Side-chain swaps in a minibinder for 1-deoxy-D-xylulose-5-phosphate synthase

The target is 1-deoxy-D-xylulose-5-phosphate synthase from Pseudomonadota, and the sequence used here may be one domain of it. The site spans several strands and their neighboring loops, where lysines and arginines lie among aromatic and aliphatic side chains.

Target sequence: MREARSRIMYIEDKSLGLAGPARIGRVYFSKSGKTLYYRGKTFQSLKGRGCKSNFYDIESGDEYWISGPRKDRNDRLYGGNDGVVVDEDIAQEYFAYVSGVPK

The binder is a helical miniprotein of 89 residues that starts as: DELDFKELQEELMRNMGLAKIIAKLDKEQEKRFKKVMGELEDVFDDLSDKDREEMLEKIKENLKNVKNFDQFEKVMKEIMKEFKKLLAQ

The predicted pose of the binder on its target:
Amino acid sequence: MREARSRIMYIEDKSLGLAGPARIGRVYFSKSGKTLYYRGKTFQSLKGRGCKSNFYDIESGDEYWISGPRKDRNDRLYGGNDGVVVDEDIAQEYFAYVSGVPK
Amino acid sequence: DELDFKELQEELMRNMGLAKIIAKLDKEQEKRFKKVMGELEDVFDDLSDKDREEMLEKIKENLKNVKNFDQFEKVMKEIMKEFKKLLAQ
Repeated sequence: MREARSRIMYIEDKSLGLAGPARIGRVYFSKSGKTLYYRGKTFQSLKGRGCKSNFYDIESGDEYWISGPRKDRNDRLYGGNDGVVVDEDIAQEYFAYVSGVPK
Repeated sequence: DELDFKELQEELMRNMGLAKIIAKLDKEQEKRFKKVMGELEDVFDDLSDKDREEMLEKIKENLKNVKNFDQFEKVMKEIMKEFKKLLAQ
């Protein structure tokens, strides 16, 4: 079921401004690592051409910040840390990571 | 362990004040910023792992006193010029 390579990451939609809807979820990678897959969307690298973003959704053109996640939960570059949705399927693994508890 | 451009961009945004500079860009500066960062990725991706670490250290050293976009652009262009010479051999 799982792809050859995946990571839990921070995914923030930047289409509305410096801060936007954000999630913690499992992201799958192409062999090169330059194409990412998450929640039915396909992302490609902006190749440094994003100001507040590093990837874009190839279908919509919407720009995203996809990174981390940080153990301190300070993933947002702008604004506070509220409003980040943790996907249910990876919540246990993520909260173990940020608390420093193995599992 | 290998430094890639995604990690470089994140370091600049979080730890080197780039996020604050970006928040204040006008539309013309935004175009220039995108050009600089695109060129930076092109140079960086062609470097060896050792030279990538060296470039990051040089960027960190020279960005400590940068307060605005014009200074950022100048510093980054100078650093890229240095490392382009390494690639030209």

Every verdict on binding here comes from a prediction, and the structures too are computed rather than measured. Each variant is compared with the template, meaning the best design so far.

1. Q: The starting design has no reliable pose on the target, so its contacts are unknown. What does E to R at position 10, in helix 1, do? A: The variant scores below the template and is set aside. Its pose is also uncertain, so contacts cannot explain the result.

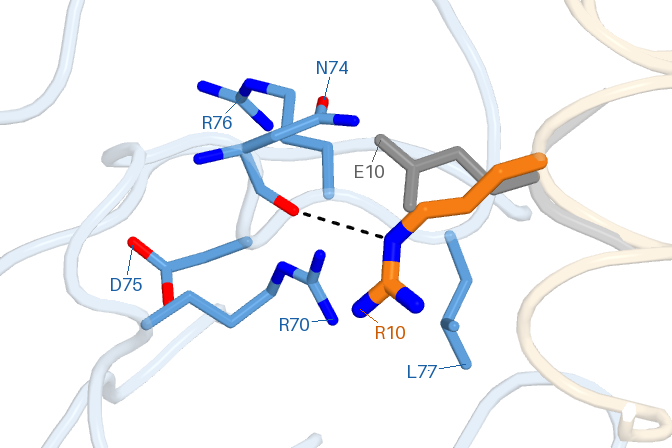
E to R at position 10 near target R70, N74, D75, R76 and L77, with the old binder overlaid on the new pose, the old side chain gray, the new one orange and target residues blue. In every panel, a dashed line is a polar contact in that particular model; the discussion ignores those that don't recur across predictions.

2. Q: Still without known contacts, how do K to G at position 6, A to K at position 23 and M to D at position 37 fare, in helices 1, 2 and 3 respectively? A: The calculation disfavors them. No dependable pose emerges. Glycine and aspartate both tend to weaken helices, but no single swap can be blamed.

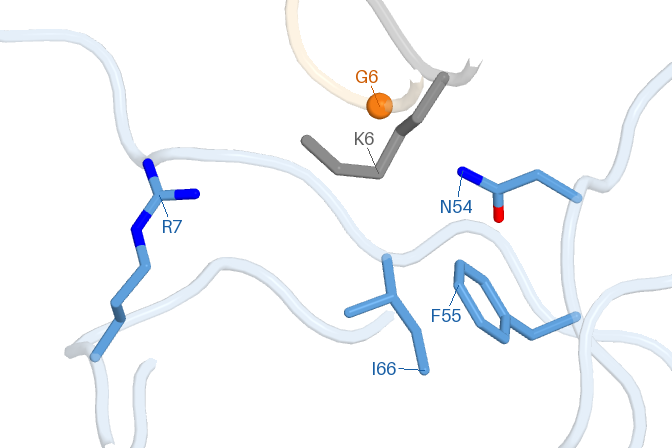
K to G at position 6, with target R7, N54, F55 and I66.

3. Q: What about F to D at position 5, a helix 1 residue with no assigned partner? A: The swap is predicted to be neutral, and the template stays. With neither design reliably placed, this says little about what the position prefers.

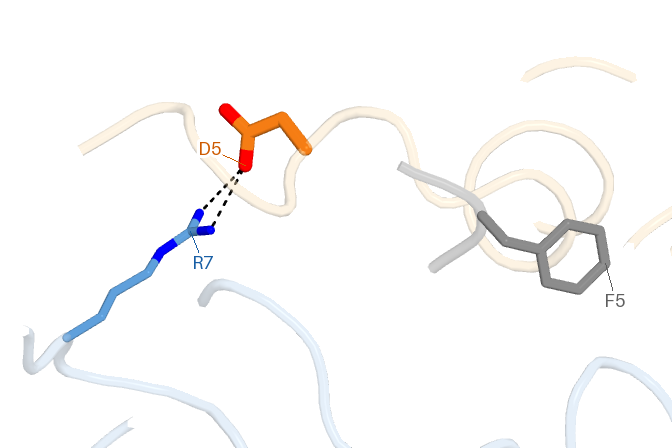
F to D at position 5 near target R7, with the old binder overlaid on the new pose.

4. Q: What follows from A to Q at position 19 in helix 2, with F to N at position 33 and E to R at position 41 in helix 3, all lacking known contacts? A: This variant is predicted to bind worse. Its placement remains unresolved, as does the cause.

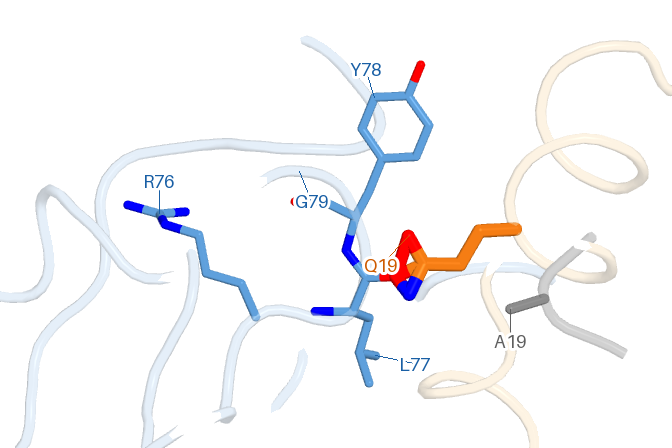
A to Q at position 19, with target R76, L77, Y78 and G79.

5. Q: How does A to W at position 19 fare alone, with the alanine's partners still unknown? A: It scores below the template. The large ring brings no settled pose, leaving no contacts to interpret.

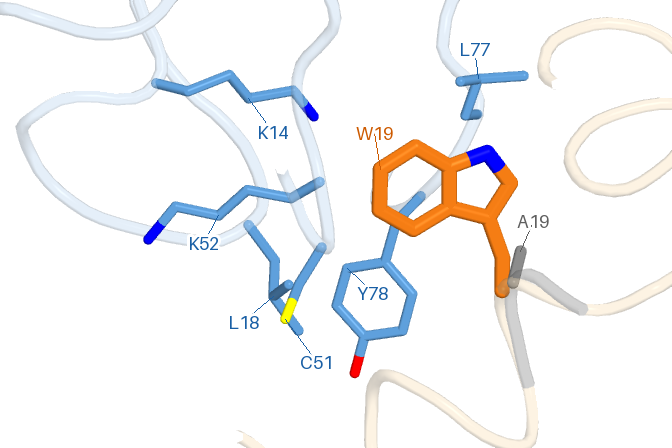
A to W at position 19, with target K14, L18, C51, K52, L77 and Y78.

6. Q: What does E to H at position 41 do, where the helix 3 glutamate has no established contact? A: The variant is predicted to bind far better and becomes the template. The binder now takes a definite pose, with H41 resting against target K47. A ring may suit the lysine's long hydrocarbon stem; charge alone would have favored glutamate.

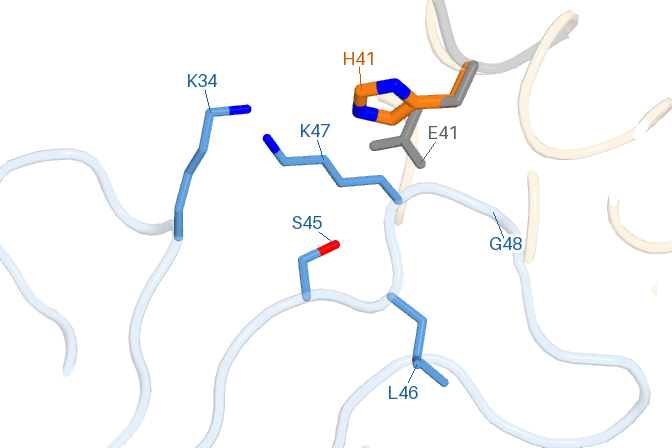
E to H at position 41, with target K34, S45, L46, K47 and G48.

7. Q: Binder I22, in helix 2, lies against target C51. What happens with I to L at position 22? A: The calculation strongly disfavors it. The pose becomes uncertain again. Since the two side chains are alike in size and hydrophobicity, the fit probably depends on where the chain branches.

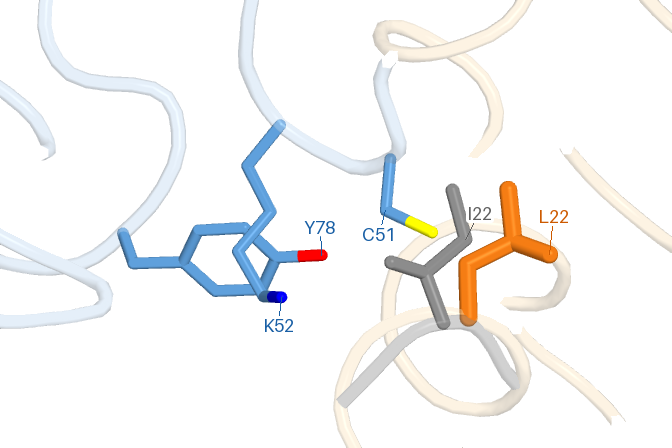
I to L at position 22, overlaid on the template's pose, with target C51, K52 and Y78.

8. Q: Binder L25, in a loop, only grazes target C51. What comes of L to K at position 25? A: The variant scores far below the template. It has no trustworthy pose. So slight a contact hardly explains this, and the leucine may instead support the binder's own fold.

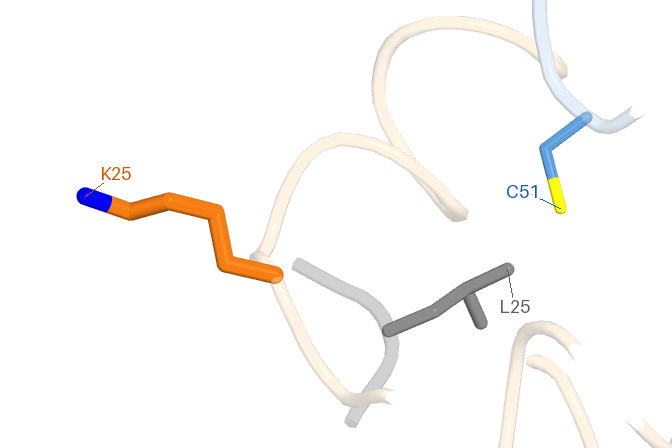
L to K at position 25, overlaid on the template's pose, with target C51.

9. Q: Binder E10 touches target W65 and S67, binder I22 meets target C51, and binder K34 in helix 3 lies along target R49, G50 and C51. How do E to M at position 10, I to L at position 22 and K to D at position 34 fare? A: They are predicted to be strongly deleterious. The binder can no longer be placed reliably. The swap at 22 does that alone, so the other two cannot be judged.

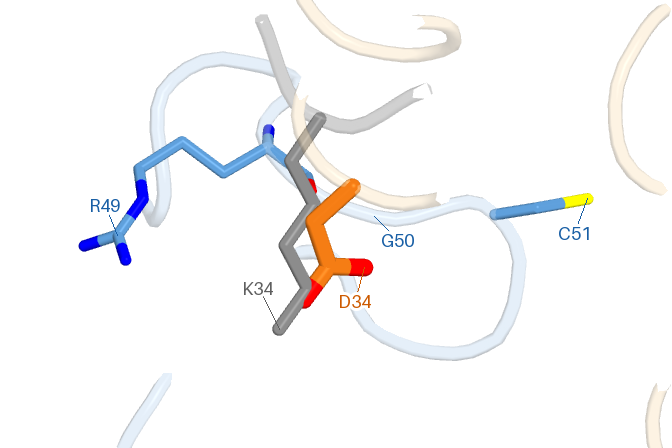
K to D at binder position 34, with target R49, G50 and C51.

10. Q: Binder R14, in helix 1, touches target D75, L77 and the like-charged R70, and hydrogen bonds to the backbone of target N74 and D75. What does R to Y at position 14 do? A: It scores far above the template and is carried forward. The tyrosine hydrogen bonds to target W65, S67 and the D75 backbone, and nestles against W65, R70, D75 and L77. Binder A23 also reaches target Y78. The likely gain is relief from charge repulsion, plus a ring that both packs and offers a hydroxyl.

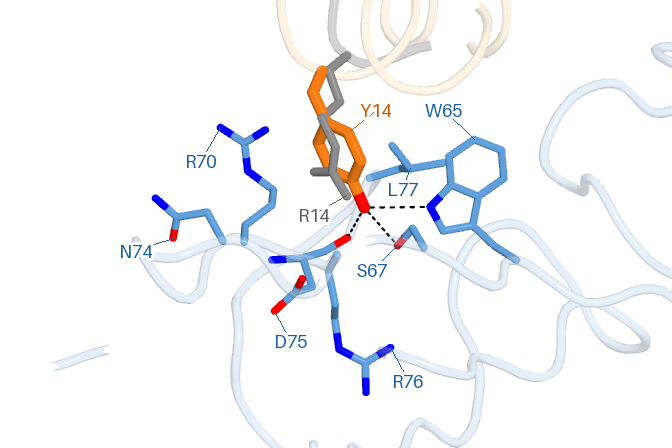
R to Y at position 14, with target W65, S67, R70, N74, D75, R76 and L77.

11. Q: Binder G38, in helix 3, brushes target K47, G48 and R49. What is the effect of G to N at position 38? A: The variant scores about level with the template and is not kept. Asparagine hydrogen bonds to the target K47 backbone and touches R49, but binder D42 loses its salt bridge to that arginine. The changes may cancel.

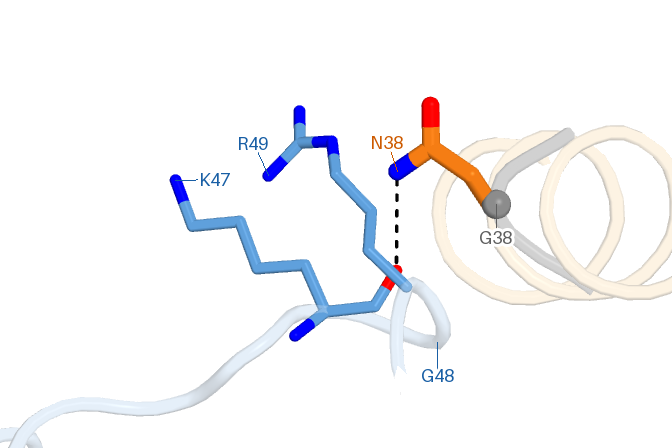
G to N at position 38, with target K47, G48 and R49.

12. Q: Binder F33, in helix 3, sits against target C51. How does F to N at position 33 fare by itself? A: The design is predicted to bind far worse. No clear pose remains. A small polar side chain probably cannot replace the ring's hydrophobic packing, either on the cysteine or within the binder.

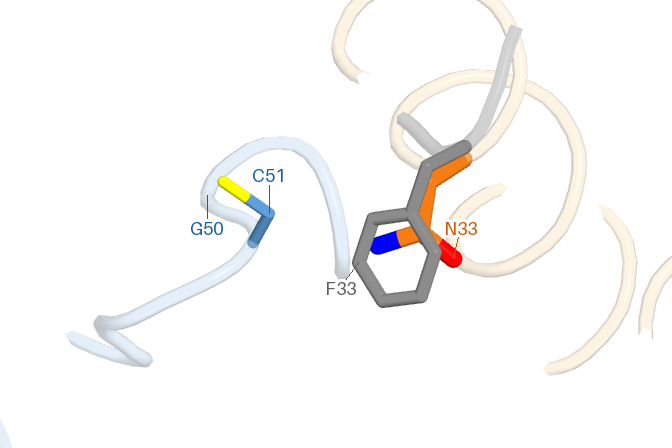
F to N at position 33, with target G50 and C51.

13. Q: What about I to F at position 22, where the isoleucine contacts target C51? A: The swap is disfavored by the calculation. The new residue's backbone hydrogen bonds to target K52, but the packing on C51 is gone. As with leucine, hydrophobicity seems insufficient without isoleucine's shape.

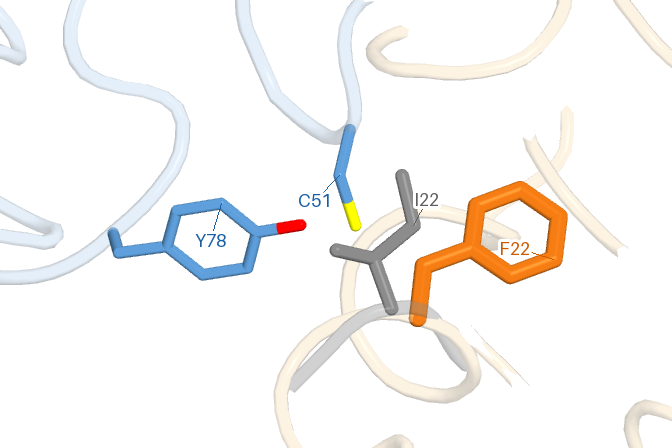
I to F at position 22, with target C51 and Y78.

14. Q: In helix 1, binder D4 has no lasting target contact, while K6 touches target F55 near the like-charged target R7; binder H41 rests on target K47. What follows from D to P at position 4, K to M at position 6 and H to Y at position 41? A: The variant is predicted to bind better and becomes the template. P4 makes no steady contact, M6 fits against target L36, F55 and I66, and Y41 stays on target K47. Binder D1 gains a salt bridge to target R5, and binder D1 and E2 form backbone hydrogen bonds with target S32 and G33 respectively. Binder Q9 and E10 stop packing on target W65, as does A23 on target Y78. Trading a repelled charge for a hydrophobic side chain plausibly helps, though no swap is isolated.

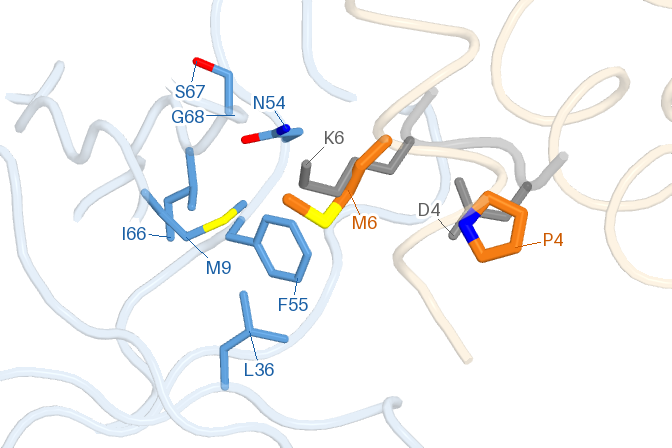
K to M at position 6 and D to P at position 4, with target M9, L36, N54, F55, I66, S67 and G68.

15. Q: Binder N15, in helix 1, just reaches target R70. What does N to R at position 15 do? A: It is predicted to be neutral, so the template stands. The new arginine sits near the like charge of R70, while binder Q9 gains contact with target W65 and binder K34 with target G50. These contacts may offset the repulsion.

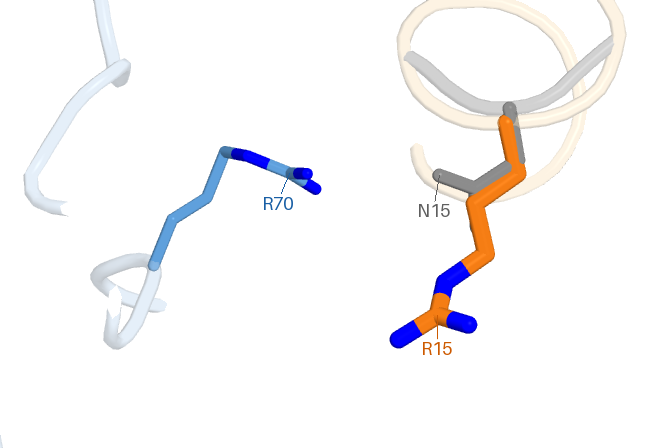
N to R at position 15, with target R70.

16. Q: Binder Y14 lies among target W65, R70, D75 and L77, hydrogen bonding to W65, S67 and the D75 backbone. What does Y to R at position 14 do in this template? A: The variant scores below it. Arginine bonds to the backbone of target N74, D75 and R76, but loses the bonds to W65 and S67 and again puts positive charge beside R70. Binder E10 leaves target S67, while binder L3, M6 and E7 gain contacts with target F29, M9 and R7 respectively. Those additions apparently do not make up for the tyrosine.

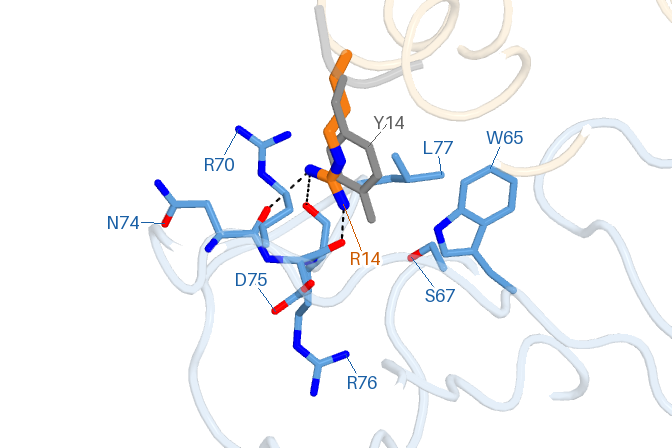
Y to R at position 14, with target W65, S67, R70, N74, D75, R76 and L77.

17. Q: Binder E2 forms a salt bridge with target K34, hydrogen bonds to target S45 and G33, and touches target F55. The binder's own K34 lies on target R49 and C51, and its Y41 on target K47. How do E to D at position 2, K to R at position 34 and Y to L at position 41 fare? A: The calculation strongly disfavors the set. Positions 34 and 41 keep their partners, but D2 only touches target K34. Binder M6 trades target I66 for M9, and binder D42 loses its bridge to target R49. Aspartate may be too short for the glutamate's network, although the other swaps could share the blame.

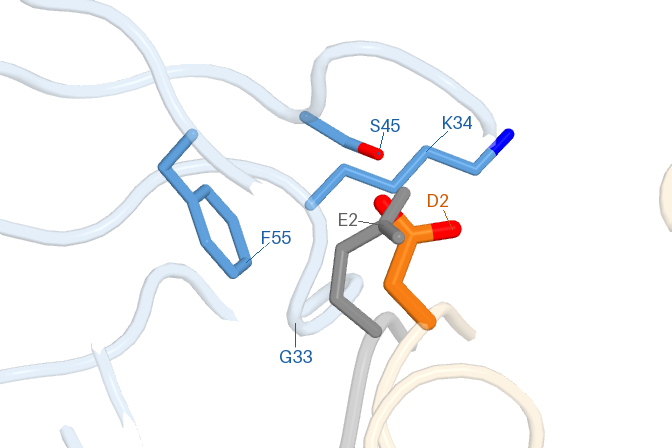
E to D at position 2, with target G33, K34, S45 and F55.

18. Q: Binder D1, ahead of helix 1, pairs with target R5 and bonds backbone to backbone with target S32. Binder A23 skims target Y78, and binder K34 contacts target R49 and C51. What comes of D to E at position 1, A to Y at position 23 and K to I at position 34? A: Predicted binding is far worse. E1 keeps the salt bridge, I34 keeps both partners, and Y23 presses on target L18 and Y78. Binder L3 and M6 gain target F29 and M9, but the backbone bonds to target S32 and G33 vanish. That loss may outweigh the added packing, though which swap causes it is unclear.

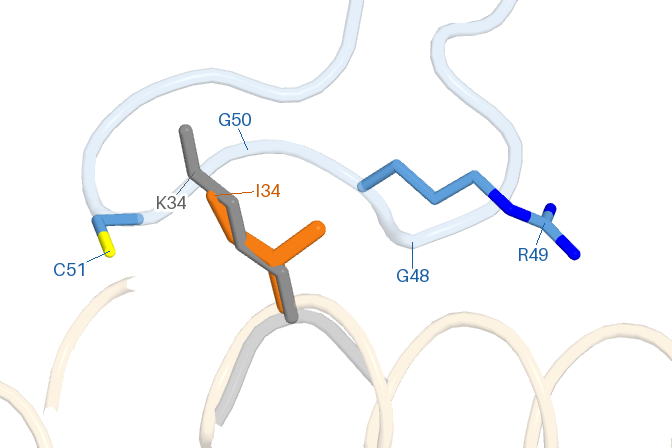
K to I at binder position 34, with target G48, R49, G50 and C51.

19. Q: Binder D1 engages target R5 and S32, binder Y41 lies on target K47, and binder D45 in helix 3 forms a salt bridge with target K34. What about D to N at position 1, Y to Q at position 41 and D to R at position 45? A: Together they are predicted to be deleterious. Q41 still meets target K47 and binder L3 gains target F29, but N1 only brushes target S32 and R45 finds no steady partner. Losing two salt bridges is a plausible cause, inseparable here from losing the ring.

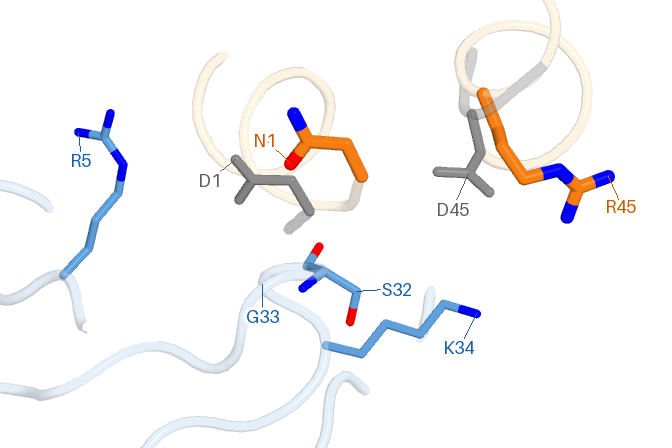
D to N at position 1 and D to R at position 45, with target R5, S32, G33 and K34.

The best design overall is variant 14, which scores far above the start and has a confidently predicted interface. It differs from the start by carrying P4, M6, Y14 and Y41.

Final sequence: DELPFMELQEELMYNMGLAKIIAKLDKEQEKRFKKVMGELYDVFDDLSDKDREEMLEKIKENLKNVKNFDQFEKVMKEIMKEFKKLLAQ

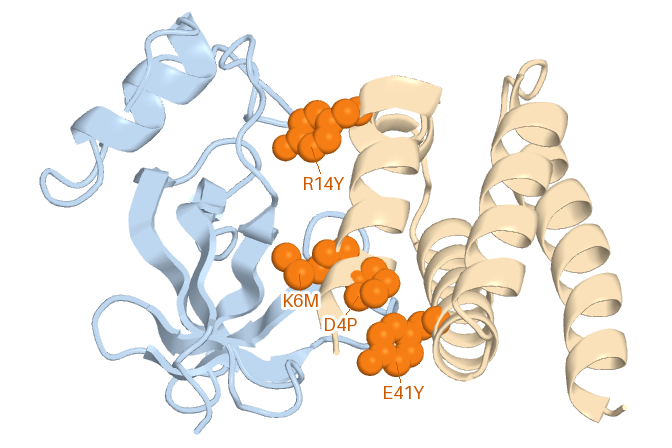
The whole final complex, with the target pale blue, the binder pale orange and the side chains that differ from the start as orange spheres.

What does this target want from a binder? The predictions most clearly favor rings at two binder positions. At 14, tyrosine packs beside target R70 without repelling it and hydrogen bonds to target W65 and S67. At 41, histidine or tyrosine lies on target K47, though only histidine is tested alone. Around target C51, the predictions favor isoleucine at 22 and phenylalanine at 33, with leucine at 25 nearby.

Combined swaps give weaker support to methionine at 6, facing target L36, F55 and I66, and to acidic partners for the target's positive charges. In the model, binder D1 pairs with target R5, binder E2 and D45 with target K34, and binder D42 with target R49.

The predictions disfavor arginine at 14, leucine or phenylalanine at 22, lysine at 25 and asparagine at 33. They also disfavor combinations that loosen the binder's first two residues from the backbone of target S32 and G33, even when new contacts appear elsewhere.